# Side-chain replacements in a nanobody against a bacterial DUF2203 protein

The starting design was a nanobody whose CDR loops lay against a largely helical face of the target, a bacterial DUF2203 domain-containing protein. All structures and binding changes here were computed, not observed. Numbering runs sequentially along each chain, without an antibody scheme.

Target: MPIEHPAPRIFTLDEALSVFPRVTALTDHAVSAAAVVEAQLVAVKESAERRKELEAEYADVVRGWAQDVMRLGCEVKGLWLVDFDNGEGYYCWRYPEERLEYFHDYASGFTGRTKIA

Starting design: QVQLVESGGGSVQAGGSLRLSCAASGSISSIGSMGWFRQAPGKEREGVAALSRRNGATYYANSVKGRFTVSLDNAKNTVYLQMNSLKPEDTALYYCAAIVVSWRAFFDSVLVSYWGQGTQVTVSA

Predicted starting complex, target first:
Amino acid sequence: MPIEHPAPRIFTLDEALSVFPRVTALTDHAVSAAAVVEAQLVAVKESAERRKELEAEYADVVRGWAQDVMRLGCEVKGLWLVDFDNGEGYYCWRYPEERLEYFHDYASGFTGRTKIA
Amino acid sequence: QVQLVESGGGSVQAGGSLRLSCAASGSISSIGSMGWFRQAPGKEREGVAALSRRNGATYYANSVKGRFTVSLDNAKNTVYLQMNSLKPEDTALYYCAAIVVSWRAFFDSVLVSYWGQGTQVTVSA
């Protein structure tokens, strides 16, 4: 089993809100970098080698973002989708949402989330 | 942006067949691969099958090889999952997924750019 999963941090809402600006900054940067590569992938025509290079670059950008976010104690559940484990479920955010204001229990996932307040 | 709309889920007895569909619309020129994940109750979401839009290559989880077939209708921008010889263990919520890169990274869920809403497949003994 090649996958290594460090234990995620347990957050109170206040702790998640204090870390959240760092998550959004990391994500804004990564979204911009990924968009540049995506545009190049749309434009590439007949070079299989160039396409393969661009695909690797895109994957590296996204994986680098995921690693940076997980270093803050968060979990990544999909592209630009960040969960903050609070011991009962997740405070849930996805780019480009402006605020951290959703929650879902461990079973429900992103589609079952509701507003915190 | 891309929208994925799934259909074809339902209930079937073990040994039966179902065909799932996922129609893609919007800015689809950037999508390199499409395919299917599933999540059974109490289990982690897992990749099932993927197809590269660039070269038609297909990839399958070991648990479904020989029973499931993924295919693409380019004219309709629709990916299909033909599920044959269904088992109770195949019961899950099935999600269509799309990623910018090729199939090589498809089963790495952090790279999935677009998800469908999911369609339930239930296989009774």

Binder S30 in CDR1 hydrogen-bonded to target E38, and R54 in CDR2 lay against the like-charged target R51. In CDR3, V100, V101 and L111 covered target E38, E55, Y58, A59 and V62. Binder S102 hydrogen-bonded to target E55, and D108 formed a salt bridge with target R63. The backbones of binder V110 and V112 bonded to target L79.

Each candidate carried three binder replacements and was compared with the working design, the best so far.

## S to W at position 30, R to L at 54, L to F at 111

This candidate's predicted affinity stayed about level, so the starting design was kept. W30 traded a hydrogen bond to target E38 for a backbone bond to R51, L54 removed the charge repulsion, and F111 additionally reached target I3. Binder D108 lost its salt bridge and V101 its contact with target Y58, so gains and losses may have cancelled.

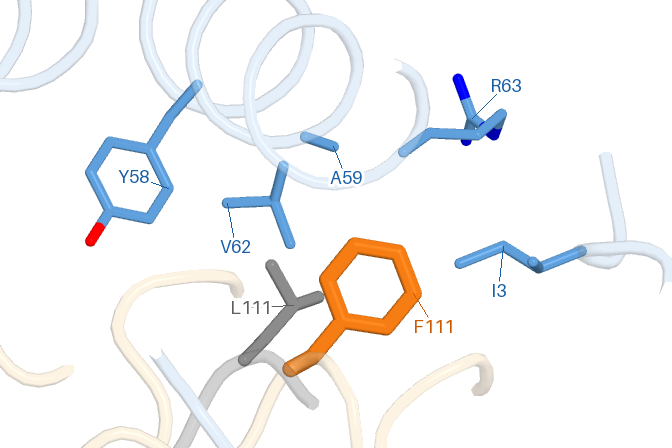
L to F at position 111 near target I3, A59 and V62, with the old side chain gray, the new orange and target residues blue. Dashes in these pictures mark polar contacts in a single prediction; the description keeps to bonds found in a majority of the models.

## V to Y at position 100, D to T at 108, S to G at 113

These replacements gave a weaker predicted binder, which could not be placed reliably. Tyrosine may have crowded valine's site against target E38 and Y58, while threonine lacked the charge to pair with target R63.

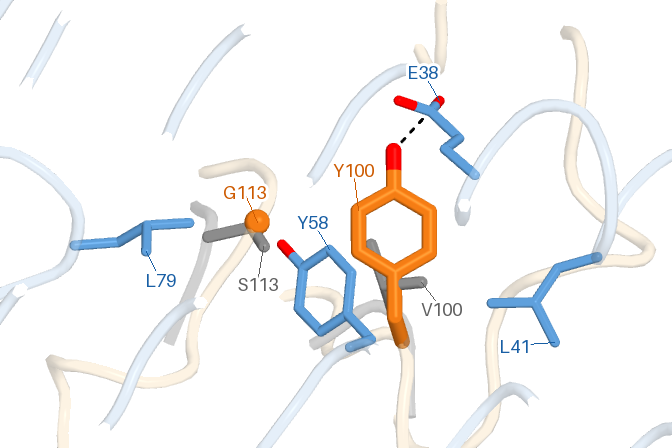
V to Y at position 100 and S to G at 113, near target E38, Y58 and L79.

## G to N at position 32, V to L at 110, L to W at 111

With these in place, the target was predicted to be engaged far better, and this became the working design. N32 hydrogen-bonded to target E55, which glycine had not reached. L110 moved from target V76 to I3 and V62, while W111 added M1 to its contacts with A59 and V62.

The pose shifted, bringing binder Y114 into a hydrogen bond with target E38. The D108 salt bridge and backbone bonds to target L79 disappeared, suggesting that broader nonpolar contact and new hydrogen bonds together outweighed them.

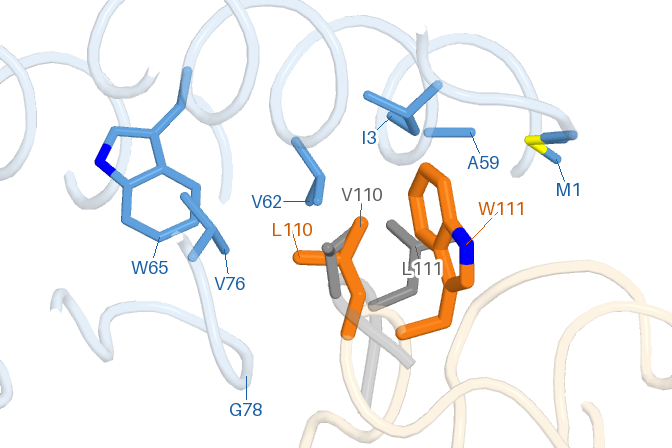
V to L at position 110 and L to W at 111, near target M1, I3, A59 and V62.

## V to L at position 100, S to P at 109, L to F at 110

Predicted affinity sank far below the working design's, and no dependable pose emerged. Larger side chains may have fitted poorly where binder V100 had met target Y58 and L110 had met I3 and V62. Proline also restricts a loop's backbone.

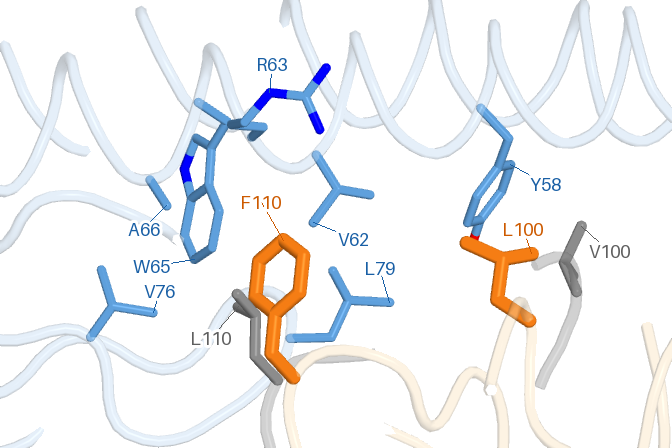
V to L at position 100 and L to F at 110, overlaid on the earlier pose near target Y58 and V62.

## V to G at position 100, L to I at 110, W to L at 111

The binder came out much weaker in the prediction, with its placement uncertain. Glycine left nothing to cover target Y58, and leucine offered less surface than tryptophan to target A59 and V62.

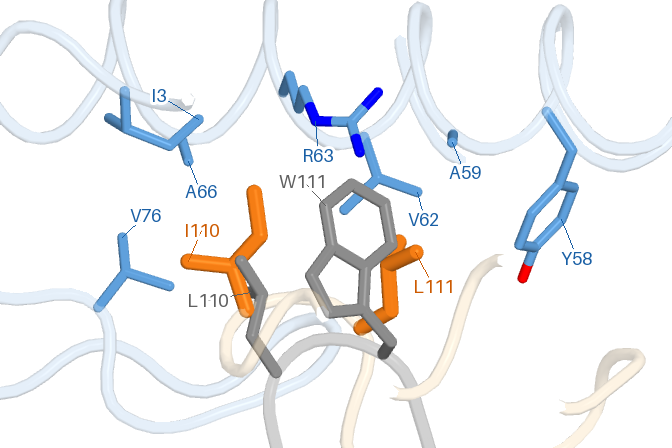
L to I at position 110 and W to L at 111, near target I3, A59 and V62.

## S to N at position 102, S to D at 109, S to A at 113

Modelled engagement was far worse, and the pose was unresolved. Binder S102 and S109 had only grazed the target, but S113 had hydrogen-bonded to target Y58. Losing that hydroxyl was one plausible cause, and the new charge at 109 another.

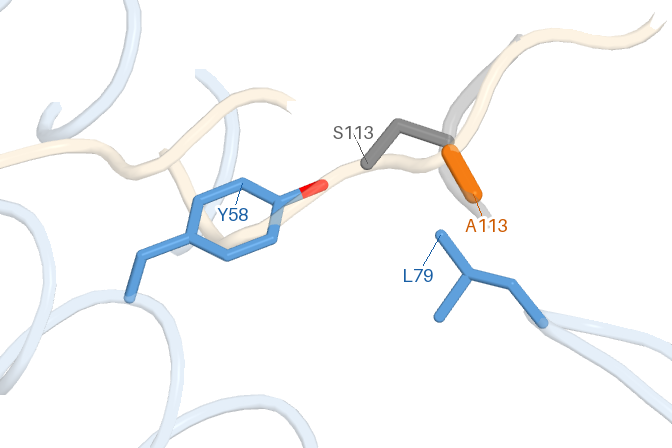
S to A at position 113, overlaid on the earlier pose near target Y58 and L79.

## S to G at position 30, N to R at 32, Y to W at 114

This candidate's computed affinity fell steeply, without a trustworthy pose. Binder S30 and Y114 had both hydrogen-bonded to target E38, and removing both hydroxyls may have released that anchor. Arginine could in principle still have paired with N32's partner, target E55.

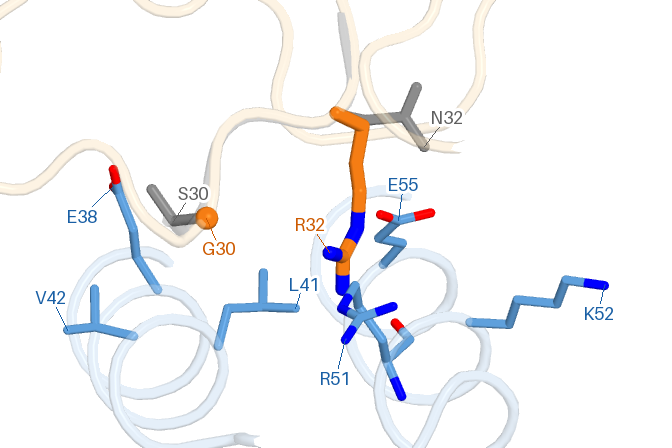
S to G at position 30 and N to R at 32, overlaid on the earlier pose near target E38 and E55.

## V to G at position 100, L to V at 110, W to L at 111

The result was a much weaker predicted binder in a different pose. Restored V110 regained its backbone bond to target L79, and L111 touched target Y58, A59 and V62, but G100 made no lasting contact. Those contacts apparently could not make up for the smaller side chains.

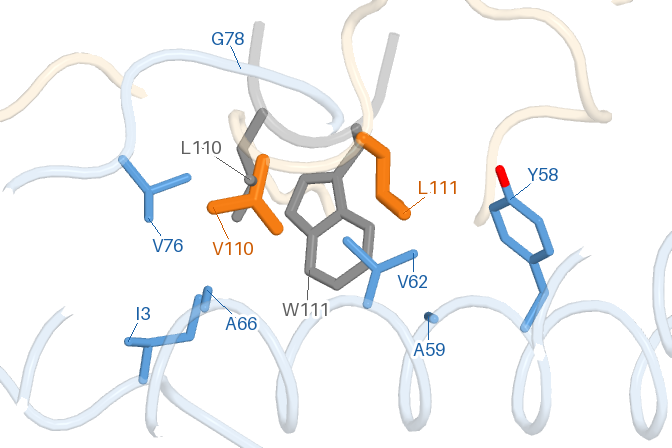
L to V at position 110 and W to L at 111, near target Y58, V62 and V76.

## N to R at position 32, S to N at 102, S to T at 109

The target was predicted to be held about as well as before, and the working design stayed. R32 exchanged a hydrogen bond for a salt bridge with target E55, T109 bonded to the backbone of target K77, and N102 stood clear. Arginine at 32 and asparagine at 102 were therefore unlikely to explain the earlier losses alone.

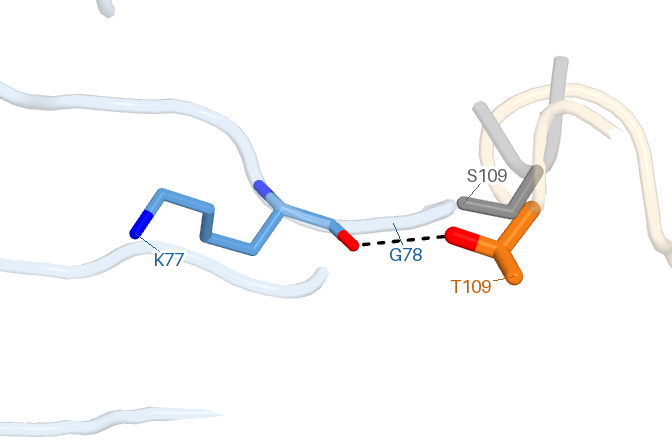
S to T at position 109, near target K77 and G78.

## S to T at position 102, L to R at 110, V to L at 112

Predicted affinity dropped sharply, and no convincing complex formed. Binder positions 102 and 112 had been marginal contacts, so the likeliest cost was putting a charge where L110 had met nonpolar target I3 and V62.

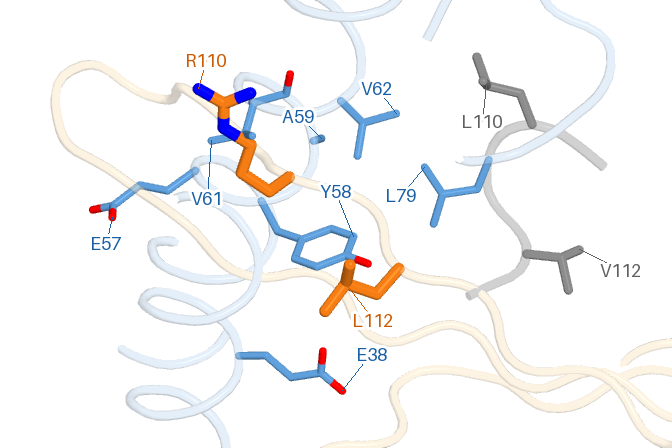
L to R at position 110 and V to L at 112, overlaid on the earlier pose near target Y58, V62 and L79.

## V to A at position 101, S to N at 102, W to P at 103

These swaps made a stronger predicted binder, which became the working design. A101 kept valine's contacts with target Y58 and A59 and added E55, perhaps because a smaller group let the loop approach the helix. N102 and P103 made no steady contact, although proline may have stiffened the loop.

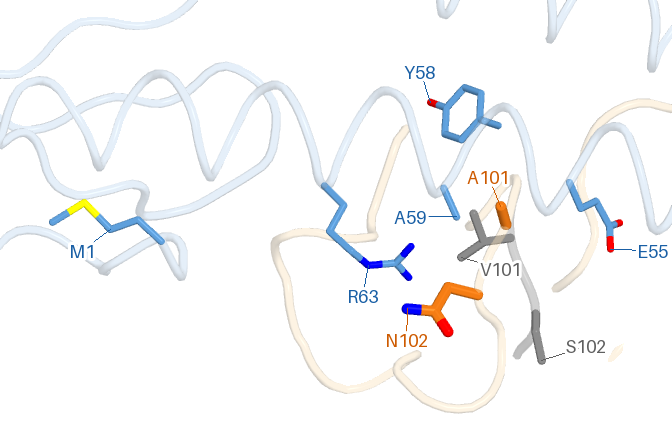
V to A at position 101 and S to N at 102, near target E55, Y58 and A59.

## S to K at position 30, R to L at 54, A to N at 101

Here the model engaged the target far worse and settled on no pose. Binder R54 now had a salt bridge with target E55, so leucine removed an attraction as well as a repulsion. Lysine displaced S30's hydroxyl from target E38, and asparagine may have crowded alanine's site.

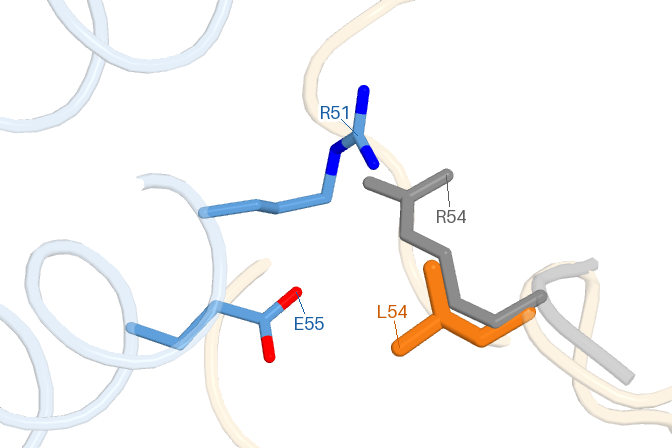
R to L at position 54, overlaid on the earlier pose near target R51 and E55.

## S to F at position 30, A to G at 101, Y to L at 114

Expected affinity lay far below the working design's, with the pose in doubt. Both hydroxyls serving target E38 were again gone, as was the methyl group that touched target E55, Y58 and A59.

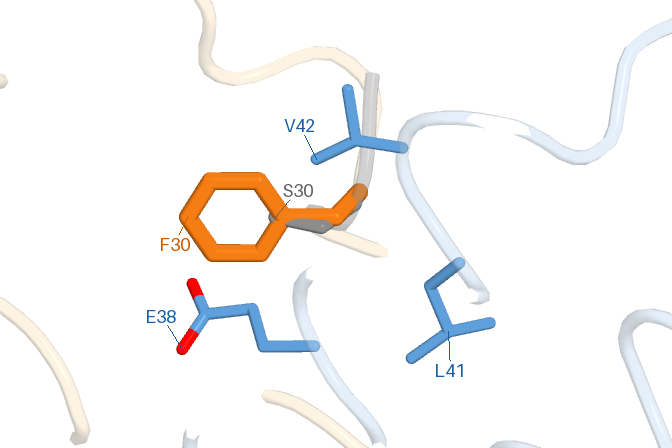
S to F at position 30, overlaid on the earlier pose near target E38, L41 and V42.

## N to Y at position 102, L to E at 110, V to W at 112

The binder ended up much weaker by prediction and lacked a reliable placement. Glutamate put a charge where L110 had covered target V62, probably a poor match. The two aromatics also added bulk at positions with little previous contact.

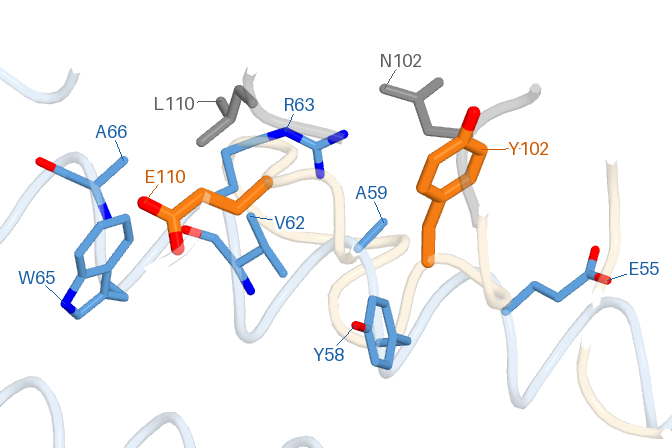
N to Y at position 102 and L to E at 110, overlaid on the earlier pose near target V62, R63 and W65.

## A to N at position 57, I to A at 99, V to I at 112

With these in place, predicted engagement improved, and the candidate became the working design. Direct contacts did not explain it, since N57 and A99 stood clear and I112 only brushed target L79. Binder V100 gained target E38 and L110 gained W65 and A66, suggesting an indirect adjustment of CDR3.

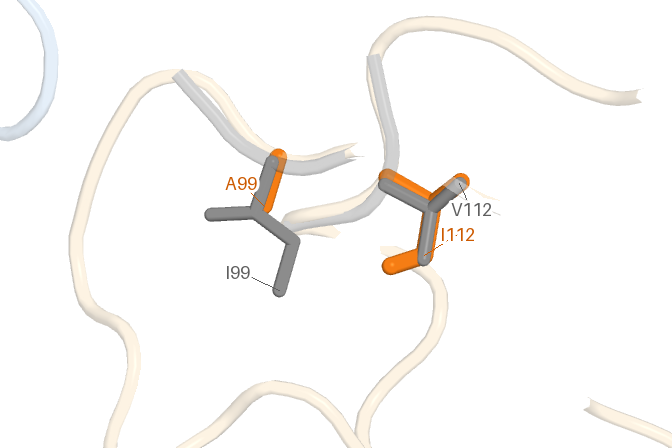
I to A at position 99 and V to I at 112, with no target residue near enough to show.

## N to S at position 102, L to I at 110, S to M at 113

Modelled affinity fell a long way. I110 kept target V62 but exchanged W65 and A66 for I3 and V76. M113 spread over target E38, Y58 and L79 but lost the hydrogen bond to Y58, while binder S30 and V100 stopped packing against E38. The new nonpolar contacts seemingly came at the expense of better ones.

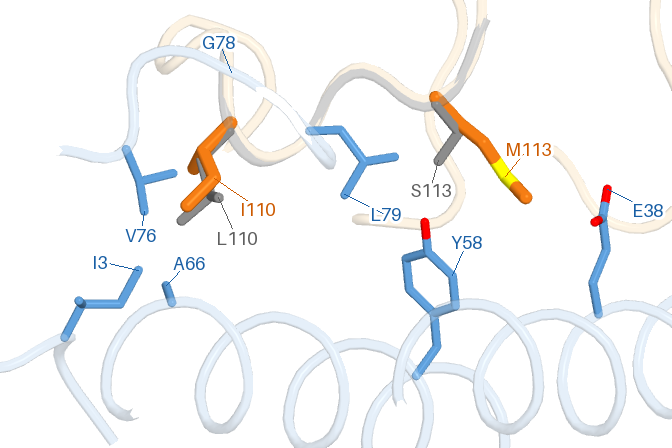
L to I at position 110 and S to M at 113, near target E38, Y58 and V76.

## R to Y at position 54, S to Y at 109, W to Y at 111

These tyrosines produced a far weaker predicted binder. Y54 lost the salt bridge to target E55, Y111 no longer reached target R63, and CDR1 let go of target V42. Y109's new contact with target K77 and G78 apparently did not compensate.

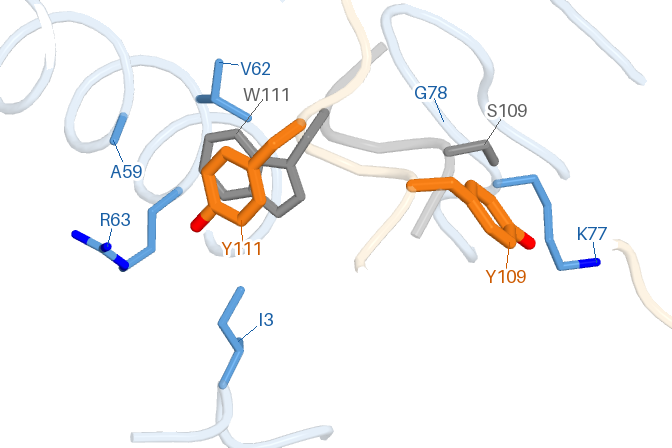
S to Y at position 109 and W to Y at 111, near target V62, R63 and K77.

## S to L at position 29, N to L at 32, L to F at 110

The target was predicted to be bound far worse, with no credible pose. Leucines could not reproduce the side-chain hydrogen bonds from binder S29 to the target V42 backbone or from N32 to target E55. Phenylalanine may also have overfilled L110's site.

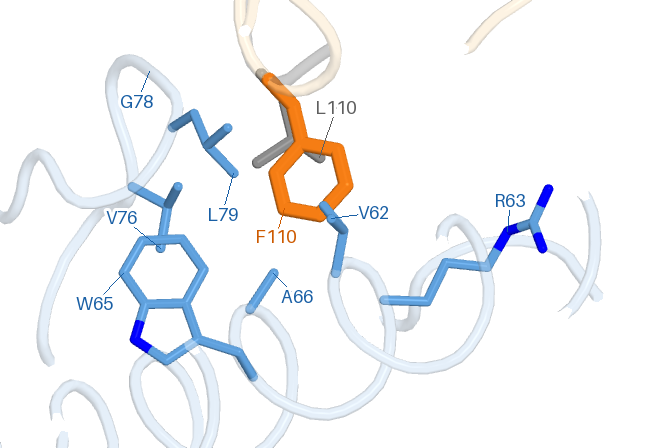
L to F at position 110, overlaid on the earlier pose near target V62, W65 and A66.

## The resulting design and the target's preferences

The best design carried N32, N57, A99, A101, N102, P103, L110, W111 and I112. It had a confidently modelled interface and was predicted to bind far better than the start.

Final design: QVQLVESGGGSVQAGGSLRLSCAASGSISSINSMGWFRQAPGKEREGVAALSRRNGNTYYANSVKGRFTVSLDNAKNTVYLQMNSLKPEDTALYYCAAAVANPRAFFDSLWISYWGQGTQVTVSA

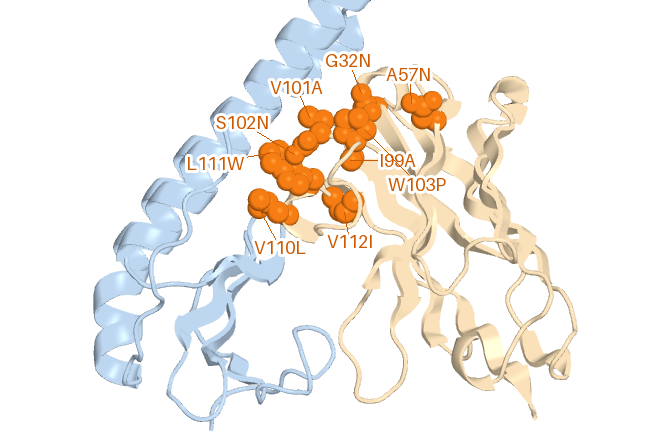
The whole final complex, with the target pale blue, the binder pale orange and changed side chains as orange spheres.

Because replacements came in groups, individual preferences remain inferences. The predictions favored polar partners for the target's acidic residues: binder S30 and Y114 for E38, and N32 or R32, along with R54, for E55. They also favored small hydroxyl groups at binder positions 29 and 113, facing the target V42 backbone and Y58.

Along the target helix from Y58 to A66, they favored closely fitted nonpolar side chains: V100, a small A101, L110 and a broad W111. Once this arrangement formed, every candidate that changed position 100, 110 or 111 fared much worse. The predictions argued against charge or aromatic bulk at 110, resizing 100, shrinking 111, and removing the hydroxyls that met target E38 and Y58.